# Editing a nanobody against a hemerythrin-like domain-containing protein

Target, a hemerythrin-like domain-containing protein from Pseudomonadota: MGLVWREQLSVGNNVIDSDHRYLIEIINRVEESMAAKDRRALAAALDDLAQYSQVHFDREEKIAAAVGYAQVPNLNESHRQLFEKLGQMRSEFDAVGAEWSLEAAEHFTRFLRNWLIDHVIKEDLLMKPVLQKYSPSFDPR

Starting nanobody (VHH): EVQLVESGGGLVQAGGSLRLSCVASGIDISNNVLAWYRQPPGNERDWVATIFKTHTNYADSVKGRFTVSRDNAKNTLYLQMNSLEPEDTATYYCWDAKNSIWGQGTLVTVSS

Backbone model:
């Protein structure tokens, strides 16, 4: 069973929330590709996750700055650490080789779910009080 | 090589004004998130002001007294500080989000 968007994950900004919904979709594709043992689809989904995460982190930092979130440098550092963790996970998976056990698939699935929750719950929800002072459609780009 | 260099700090009497500059090299700041932070002696860094494009935001303690701005042609970020108080004494740092870099800081001392 994959990750499901829940309204309690909303930070009150449509751009950020839309990105989080799409990250959930990508993570579910990784999990599906692992379960199907489809290495080509898995590699494509992991590439999408890395590329989209960078675009999302940049966009989020710009929104945070425009609404006066005080801890933008902390957000920036957390994003760098999260991206580094994603790269480390990719290297671990590549080292597993062509076949992987159920235990390995469960490990990587748990890692990705925790990676997303750490980003949303421990980081982005801290911005909610400031973001709520603006229209949900606010986009300073 | 990406670099931020602050200048304009110094000693000023309470009630006075000072303008800080942060000159960026190796990057074009026009589309970056830029900020000023300050570190009072013996304390943690505190946020002062942020600018992204035309959006500016300020800490409550400086609102109405400080103005952040930039000159894209000179690739420079500014902080105009008016009605300075002894509590404004700190080392002031500029910060660029895209490159995750800080300047080296410029010391502002406000005497009573």
């Amino acid at each position: 069973m994959g990750l499901v968007w829940r309204e309690q994950l909303s930070v009150g900004n449509n751009v950020i929330d839309s990105d989080h919904r799409y990250l959930i979709e990508i993570i579910n594709r990784v999990e599906e590709s692992m379960a199907a043992k489809d290495r080509r689809a898995l590699a494509a989904a992991l590439d999408d996750l890395a590329q989209y995460s960078q675009v999302h982190f940049d966009r989020e930092e710009k929104i945070a700055a425009a609404v006066g979130y005080a801890q933008v440098p902390n957000l920036n550092e957390s994003h760098r650490q999260l991206f580094e963790k994603l790269g480390q996970m990719r290297s671990e998976f590549d080292a597993v080789g062509a076949e992987w056990s159920l235990e390995a698939a469960e490990h990587f699935t748990r890692f990705l779910r925790n990676w997303l929750i750490d980003h949303v719950i421990k980081e982005d929800l801290l911005m909610k009080p400031v973001l709520q002072k603006y229209s949900p459609s606010f986009d300073p780009r | 090589e990406v670099q931020l260099v602050e200048s304009g700090g110094g000693l000023v009497q309470a009630g006075g004004s000072l303008r800080l500059s942060c000159v960026a090299s190796g990057i074009d700041i026009s589309n970056n998130v830029l900020a000023w932070y300050r570190q009072p002696p013996g304390n943690e860094r505190d946020w002062v002001a942020t600018i992204f494009k035309t959006h500016t935001n300020y800490a409550d303690s400086v609102k109405g007294r400080f103005t952040v701005s930039r000159d894209n042609a000179k690739n420079t970020l500014y902080l105009q500080m008016n009605s300075l108080e002894p509590e404004d004494t700190a080392t002031y740092y500029c910060w660029d989000a895209k490159n995750s870099i800080w300047g080296q800081g410029t010391l502002v001392t406000v005497s009573s």

Numbering runs sequentially along each chain and follows no antibody scheme. All structures and binding effects here are computed, not measured.

The site spans helices and loops of the target. The binder's CDR2 loop lies against target Lys62, Ala65, Ala66 and Gly68 and reaches a target loop bearing Phe138, Pro140 and Arg141. CDR3 meets target Val72, Pro73, Asn76 and Arg80, while the binder's framework covers the stretch around target Ala70. Each mutant is made from, and compared with, the parent sequence, meaning the best design so far.

## CDR2 and the surface around target Ala66

Predicted affinity after Thr50Ser + Asn57Leu stands far below that of the parent sequence. In the parent, binder Thr50 rests on target Ala65, while binder Asn57 hydrogen-bonds to the backbone of target Ala65 and Ala66 and touches Gly68. The mutant cannot be placed reliably on the target. Leucine's side chain cannot form those bonds, and serine lacks threonine's methyl group, so either edit could be responsible.

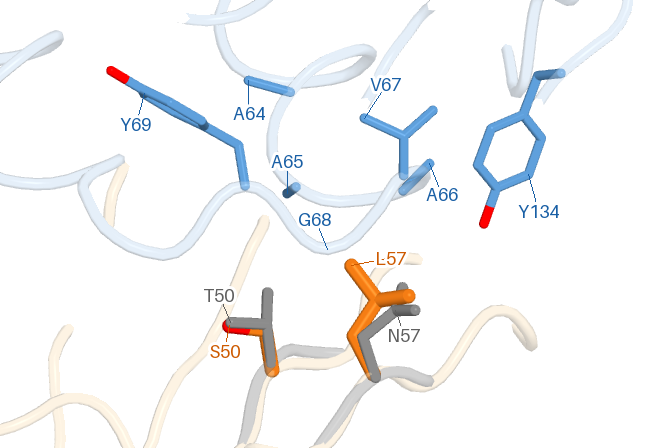
Thr50Ser + Asn57Leu is laid onto the parent's pose near target Ala65, Ala66 and Gly68, with old side chains gray, new ones orange and target residues blue. These views use one predicted model apiece and draw its polar contacts as dashes; the description keeps to bonds found in a majority of the models.

His55Tyr + Lys98Glu yields a binder predicted to grip the target more firmly than the parent sequence does. Binder Tyr55 lies against target Ala66, Phe138 and Pro140, as histidine did, and its larger ring may cover this nonpolar patch more fully. Binder position 98 makes no lasting contact before or after, although a charge reversal can act at a distance. Their contributions cannot be separated, and both edits are carried forward.

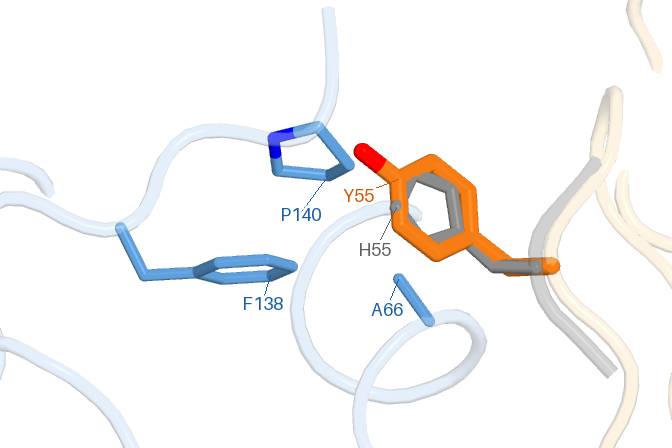
His55Tyr is shown with target Ala66, Phe138 and Pro140.

The next edit is Thr56Ile, and the modelled hold on the target becomes tighter. Neither threonine nor isoleucine at this CDR2 position keeps in touch with the target, so the contacts do not explain the gain. An effect on the shape of the loop is one possibility. Ile56 joins the parent sequence.

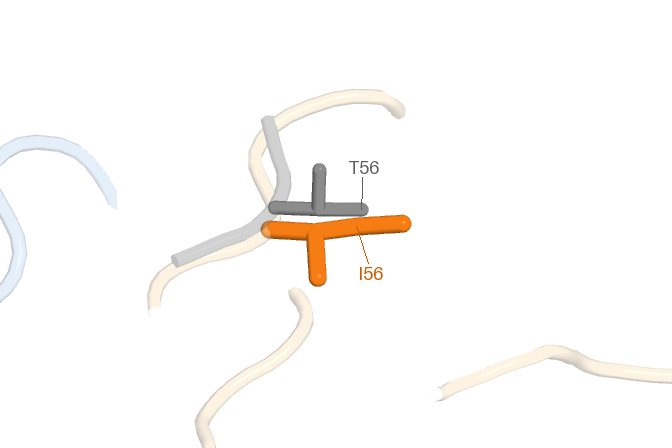
Thr56Ile is shown with no target residue near enough to draw.

## The base of CDR3 and target Pro73

Trp95Phe brings a large loss of predicted affinity. Binder Trp95 lies against target Val72, Pro73 and Asn76, and with phenylalanine in its place no dependable bound structure emerges. Being aromatic is apparently not enough here: the surface may need the breadth of tryptophan's fused rings.

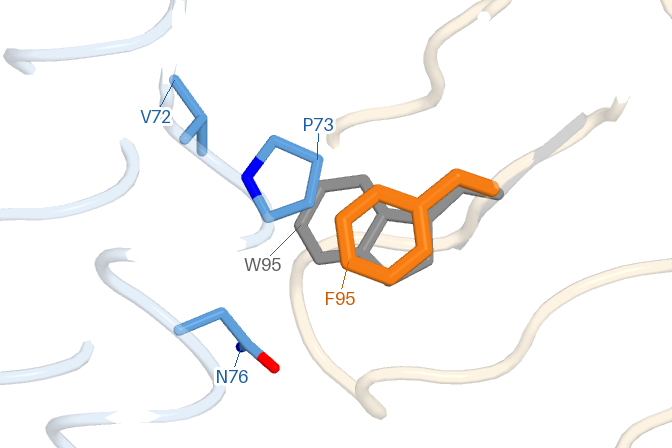
Trp95Phe is laid onto the parent's pose beside target Val72, Pro73 and Asn76.

Thr50Met + Trp95Arg is computed to be a strongly affinity-reducing change. It puts a longer chain where binder Thr50 meets target Ala65, and a flexible, charged one where binder Trp95 covers a largely nonpolar surface. The mutant's position on the target is uncertain. Losing tryptophan could be enough to account for the result, so the effect of methionine remains unknown.

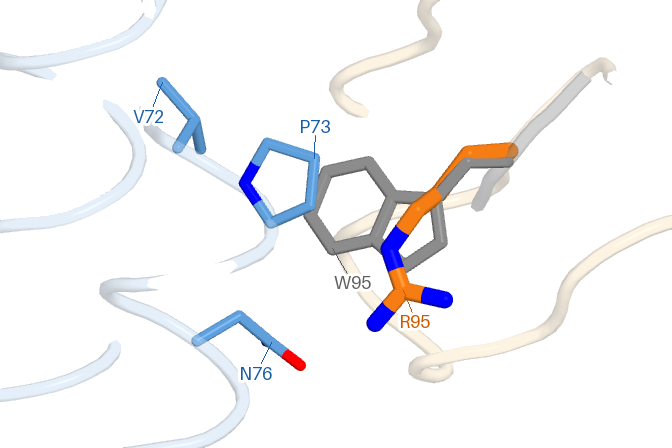
Trp95Arg is overlaid on the parent's pose with target Val72, Pro73 and Asn76.

Judged against the parent sequence, the Trp95Gly mutant's predicted hold is far looser. Glycine removes the whole side chain that met target Val72, Pro73 and Asn76, and no convincing complex is found. Together with the phenylalanine result, this suggests that the interface depends on the broad packing surface of Trp95, which stays.

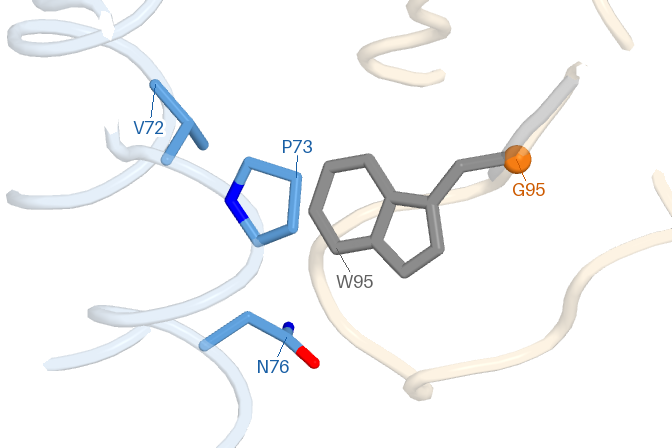
Trp95Gly is placed on the parent's pose next to target Val72, Pro73 and Asn76.

## CDR2 and the target backbone at Ala65 and Ala66

After Asn57Tyr, expected affinity falls far below that of the parent sequence. The compact amide of binder Asn57 bonds to the backbone of target Ala65 and Ala66, near the end of a helix, where carbonyl groups often lack partners. The mutant has no well-defined placement. Tyrosine can also donate a hydrogen bond, but its hydroxyl probably sits too far out, on too bulky a ring, to substitute.

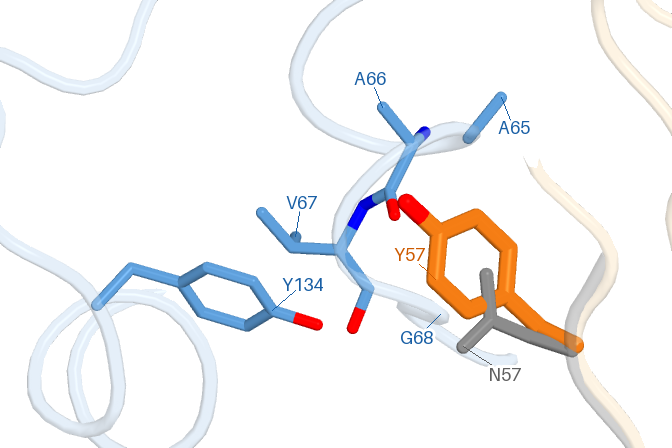
Asn57Tyr is laid onto the parent's pose near target Ala65, Ala66, Gly68 and Tyr134.

Phe52Trp + Asn57Arg gives a binder modelled to grip the target much less firmly. Binder Phe52 sits against target Lys62 and Pro140 in the parent, but the mutant complex is too uncertain to read for contacts. Arginine's long chain plausibly misses the backbone bonds that asparagine makes, although the larger ring at position 52 may also contribute.

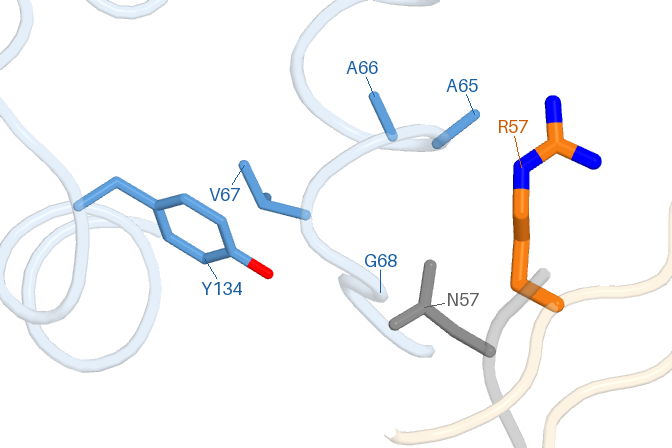
Asn57Arg is shown with target Ala65, Ala66, Gly68 and Tyr134.

With Asn57Tyr + Ala97Ser, the predicted hold on the target is far looser. In the parent, binder Ala97 in CDR3 bonds through its backbone to target Asn76. Serine could in principle do the same, but the mutant gives no trustworthy structure. Asn57Tyr is already very costly alone, so the result shows only that serine does not rescue it. The parent sequence is unchanged.

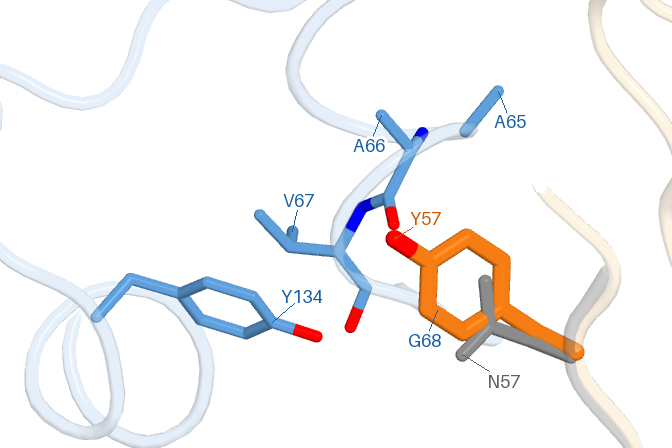
The Asn57Tyr edit of this pair is overlaid on the parent's pose by target Ala65, Ala66 and Gly68.

## CDR3 and the polar surface around target Asn76

Ser100Asp leads to a steep loss of predicted affinity. In the current parent, binder Ser100 hydrogen-bonds to target Asn76 and leans on Arg80. Aspartate might seem a natural partner for that arginine, yet the mutant finds no reliable binding arrangement. Its carboxylate may be poorly oriented for pairing, and it cannot donate a hydrogen bond as serine does.

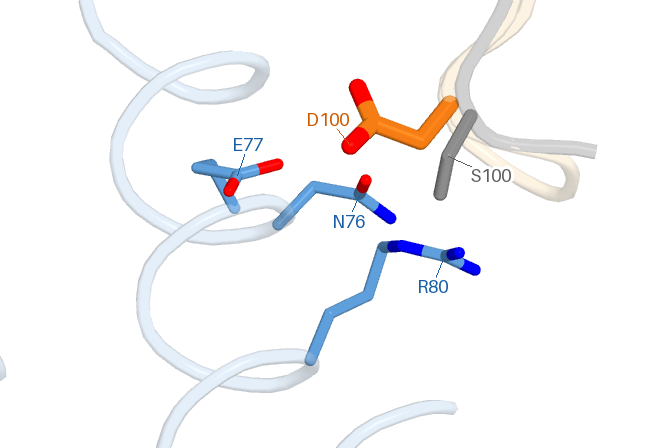
Ser100Asp is laid onto the parent's pose beside target Asn76, Glu77 and Arg80.

Ala97Asn is an affinity-enhancing change in the modelled complex. Binder Asn97 keeps alanine's backbone bond to target Asn76, packs against that residue, and adds side-chain hydrogen bonds to target Glu61 and Asn76. A neutral amide can both donate and accept, which seems to suit this polar spot. Binder Trp95 loses its contact with target Val72, apparently an affordable cost. Asn97 is carried forward.

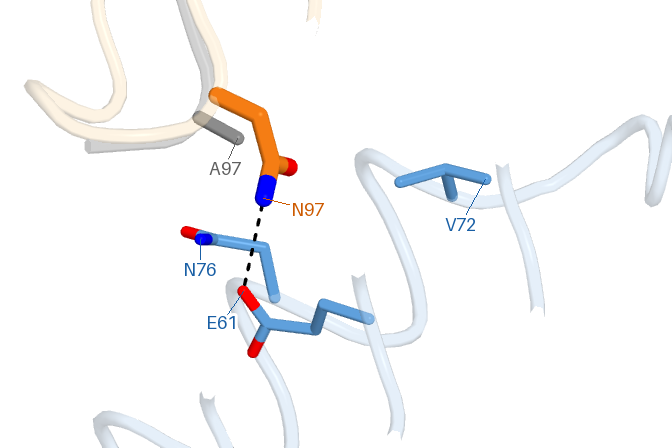
Ala97Asn is shown with target Glu61, Val72 and Asn76.

## The CDR2 rings and target Pro140

Compared with the parent sequence, Tyr55Leu has a far looser predicted hold. Binder Tyr55 covers target Ala66, Phe138 and Pro140, whereas the mutant shifts and sets Leu55 against target Glu123 and Leu126. Histidine and tyrosine both occupy the original patch, which suggests that a flat ring matters more there than hydrophobicity alone.

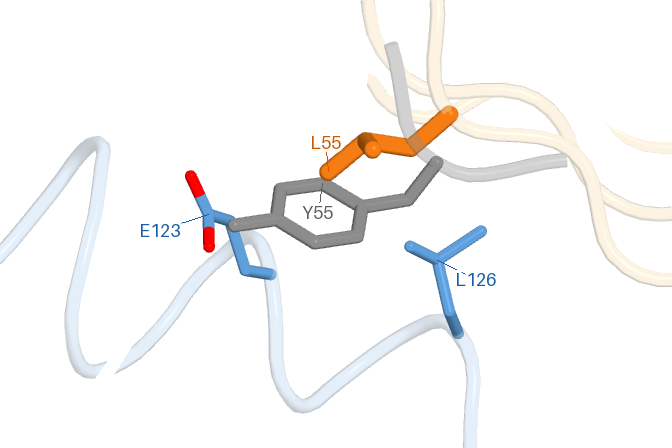
Tyr55Leu is shown near target Glu123 and Leu126, with the parent laid onto the mutant's pose.

Computed affinity after Phe52Asp lies far below that of the parent sequence. The binder's ring no longer rests on target Lys62 and Pro140, and the nanobody docks differently, with Asp52 hydrogen-bonding to target His107 and forming a salt bridge with Arg110. A small charged group is probably a poor match for proline and the hydrocarbon stem of lysine. Attractive new contacts need not mean a better design when the original ones are given up.

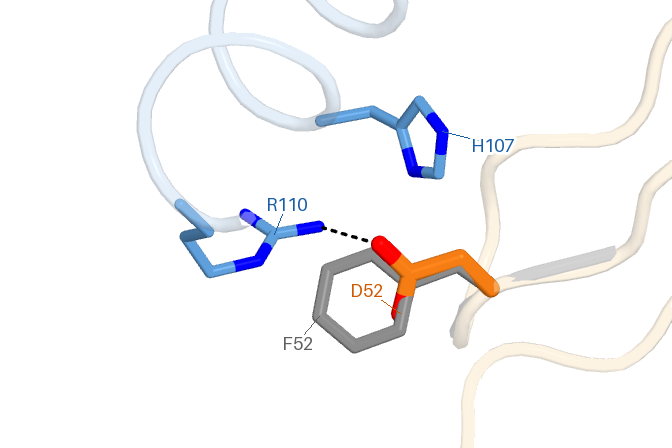
Phe52Asp is shown near target His107 and Arg110, with the parent laid onto the mutant's pose.

Phe52Trp + Tyr55Glu produces a binder expected to grip much less firmly than the parent sequence. Binder Trp52 retains the contacts with target Lys62 and Pro140, but binder Glu55 touches only target Ala66, leaving Phe138 and Pro140. That points to the missing ring at position 55 as the likelier cause, though neither edit is tested alone. Phe52 and Tyr55 stay.

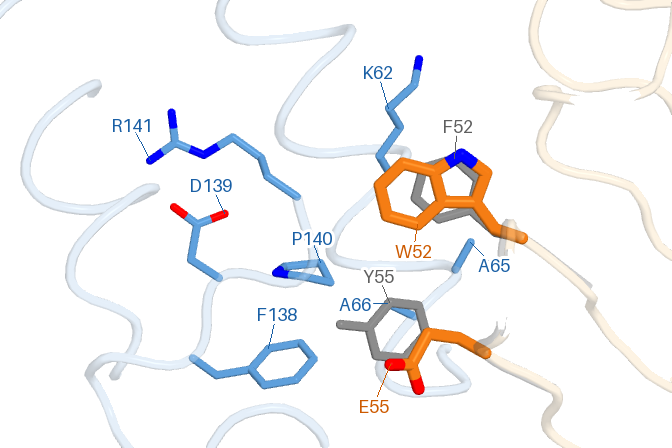
Phe52Trp + Tyr55Glu is shown with target Lys62, Ala66, Phe138 and Pro140.

## CDR3 beside target Arg80

The edit Ser100Phe makes the predicted hold looser. Binder Phe100 lies against target Asn76, Glu77 and Arg80, and binder Glu98 gains a backbone hydrogen bond to that arginine, but serine's bond to Asn76 disappears. The penalty is milder than with aspartate, and both results fit a preference for a small, neutral hydrogen-bond donor. Ser100 is retained.

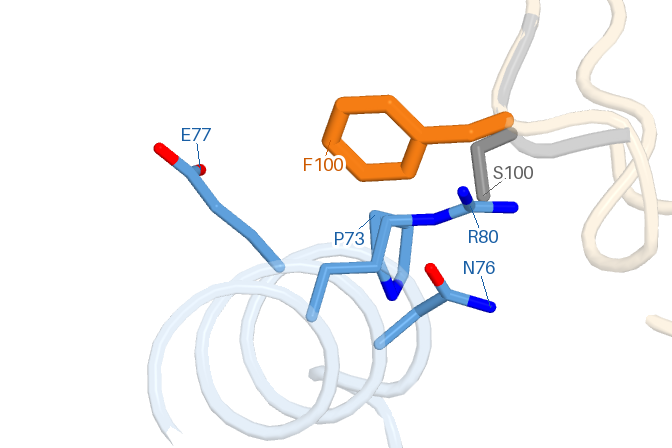
Ser100Phe is shown with target Pro73, Asn76, Glu77 and Arg80.

## The whole interface

The best design carries His55Tyr + Thr56Ile + Ala97Asn + Lys98Glu. Its interface is modelled with confidence, and its predicted binding is far better than that of the starting nanobody.

Final sequence: EVQLVESGGGLVQAGGSLRLSCVASGIDISNNVLAWYRQPPGNERDWVATIFKTYINYADSVKGRFTVSRDNAKNTLYLQMNSLEPEDTATYYCWDNENSIWGQGTLVTVSS

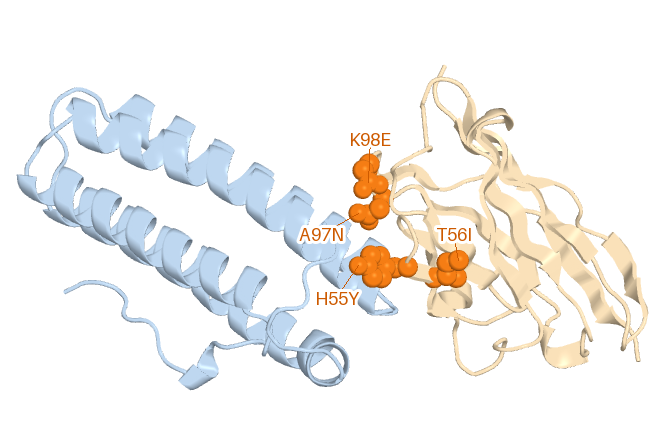
The final complex shows the target in pale blue and the binder in pale orange, with side chains that differ from the start as orange spheres.

The predictions favor a binder that brings rings to this target's nonpolar patches: Trp95 against target Pro73, Phe52 against target Lys62 and Pro140, and Tyr55 across target Ala66, Phe138 and Pro140. At the polar spots they favor compact, neutral hydrogen-bonding side chains: Asn57 for the backbone of target Ala65 and Ala66, Asn97 for target Glu61 and Asn76, and Ser100 for target Asn76.

Binder Ile56 is favored without any lasting contact. The case for binder Glu98 is less clear, since it arrives together with Tyr55 and ends up near the like charge of target Asp58. Binder Val33, Tyr37, Trp47 and Trp102 also form part of the interface but are never edited, and Thr50 is never edited alone, so their preferences remain open.

The predictions argue against shrinking binder position 95, replacing the amide at 57, removing the rings at 52 or 55, and putting an acidic or bulky side chain at 100.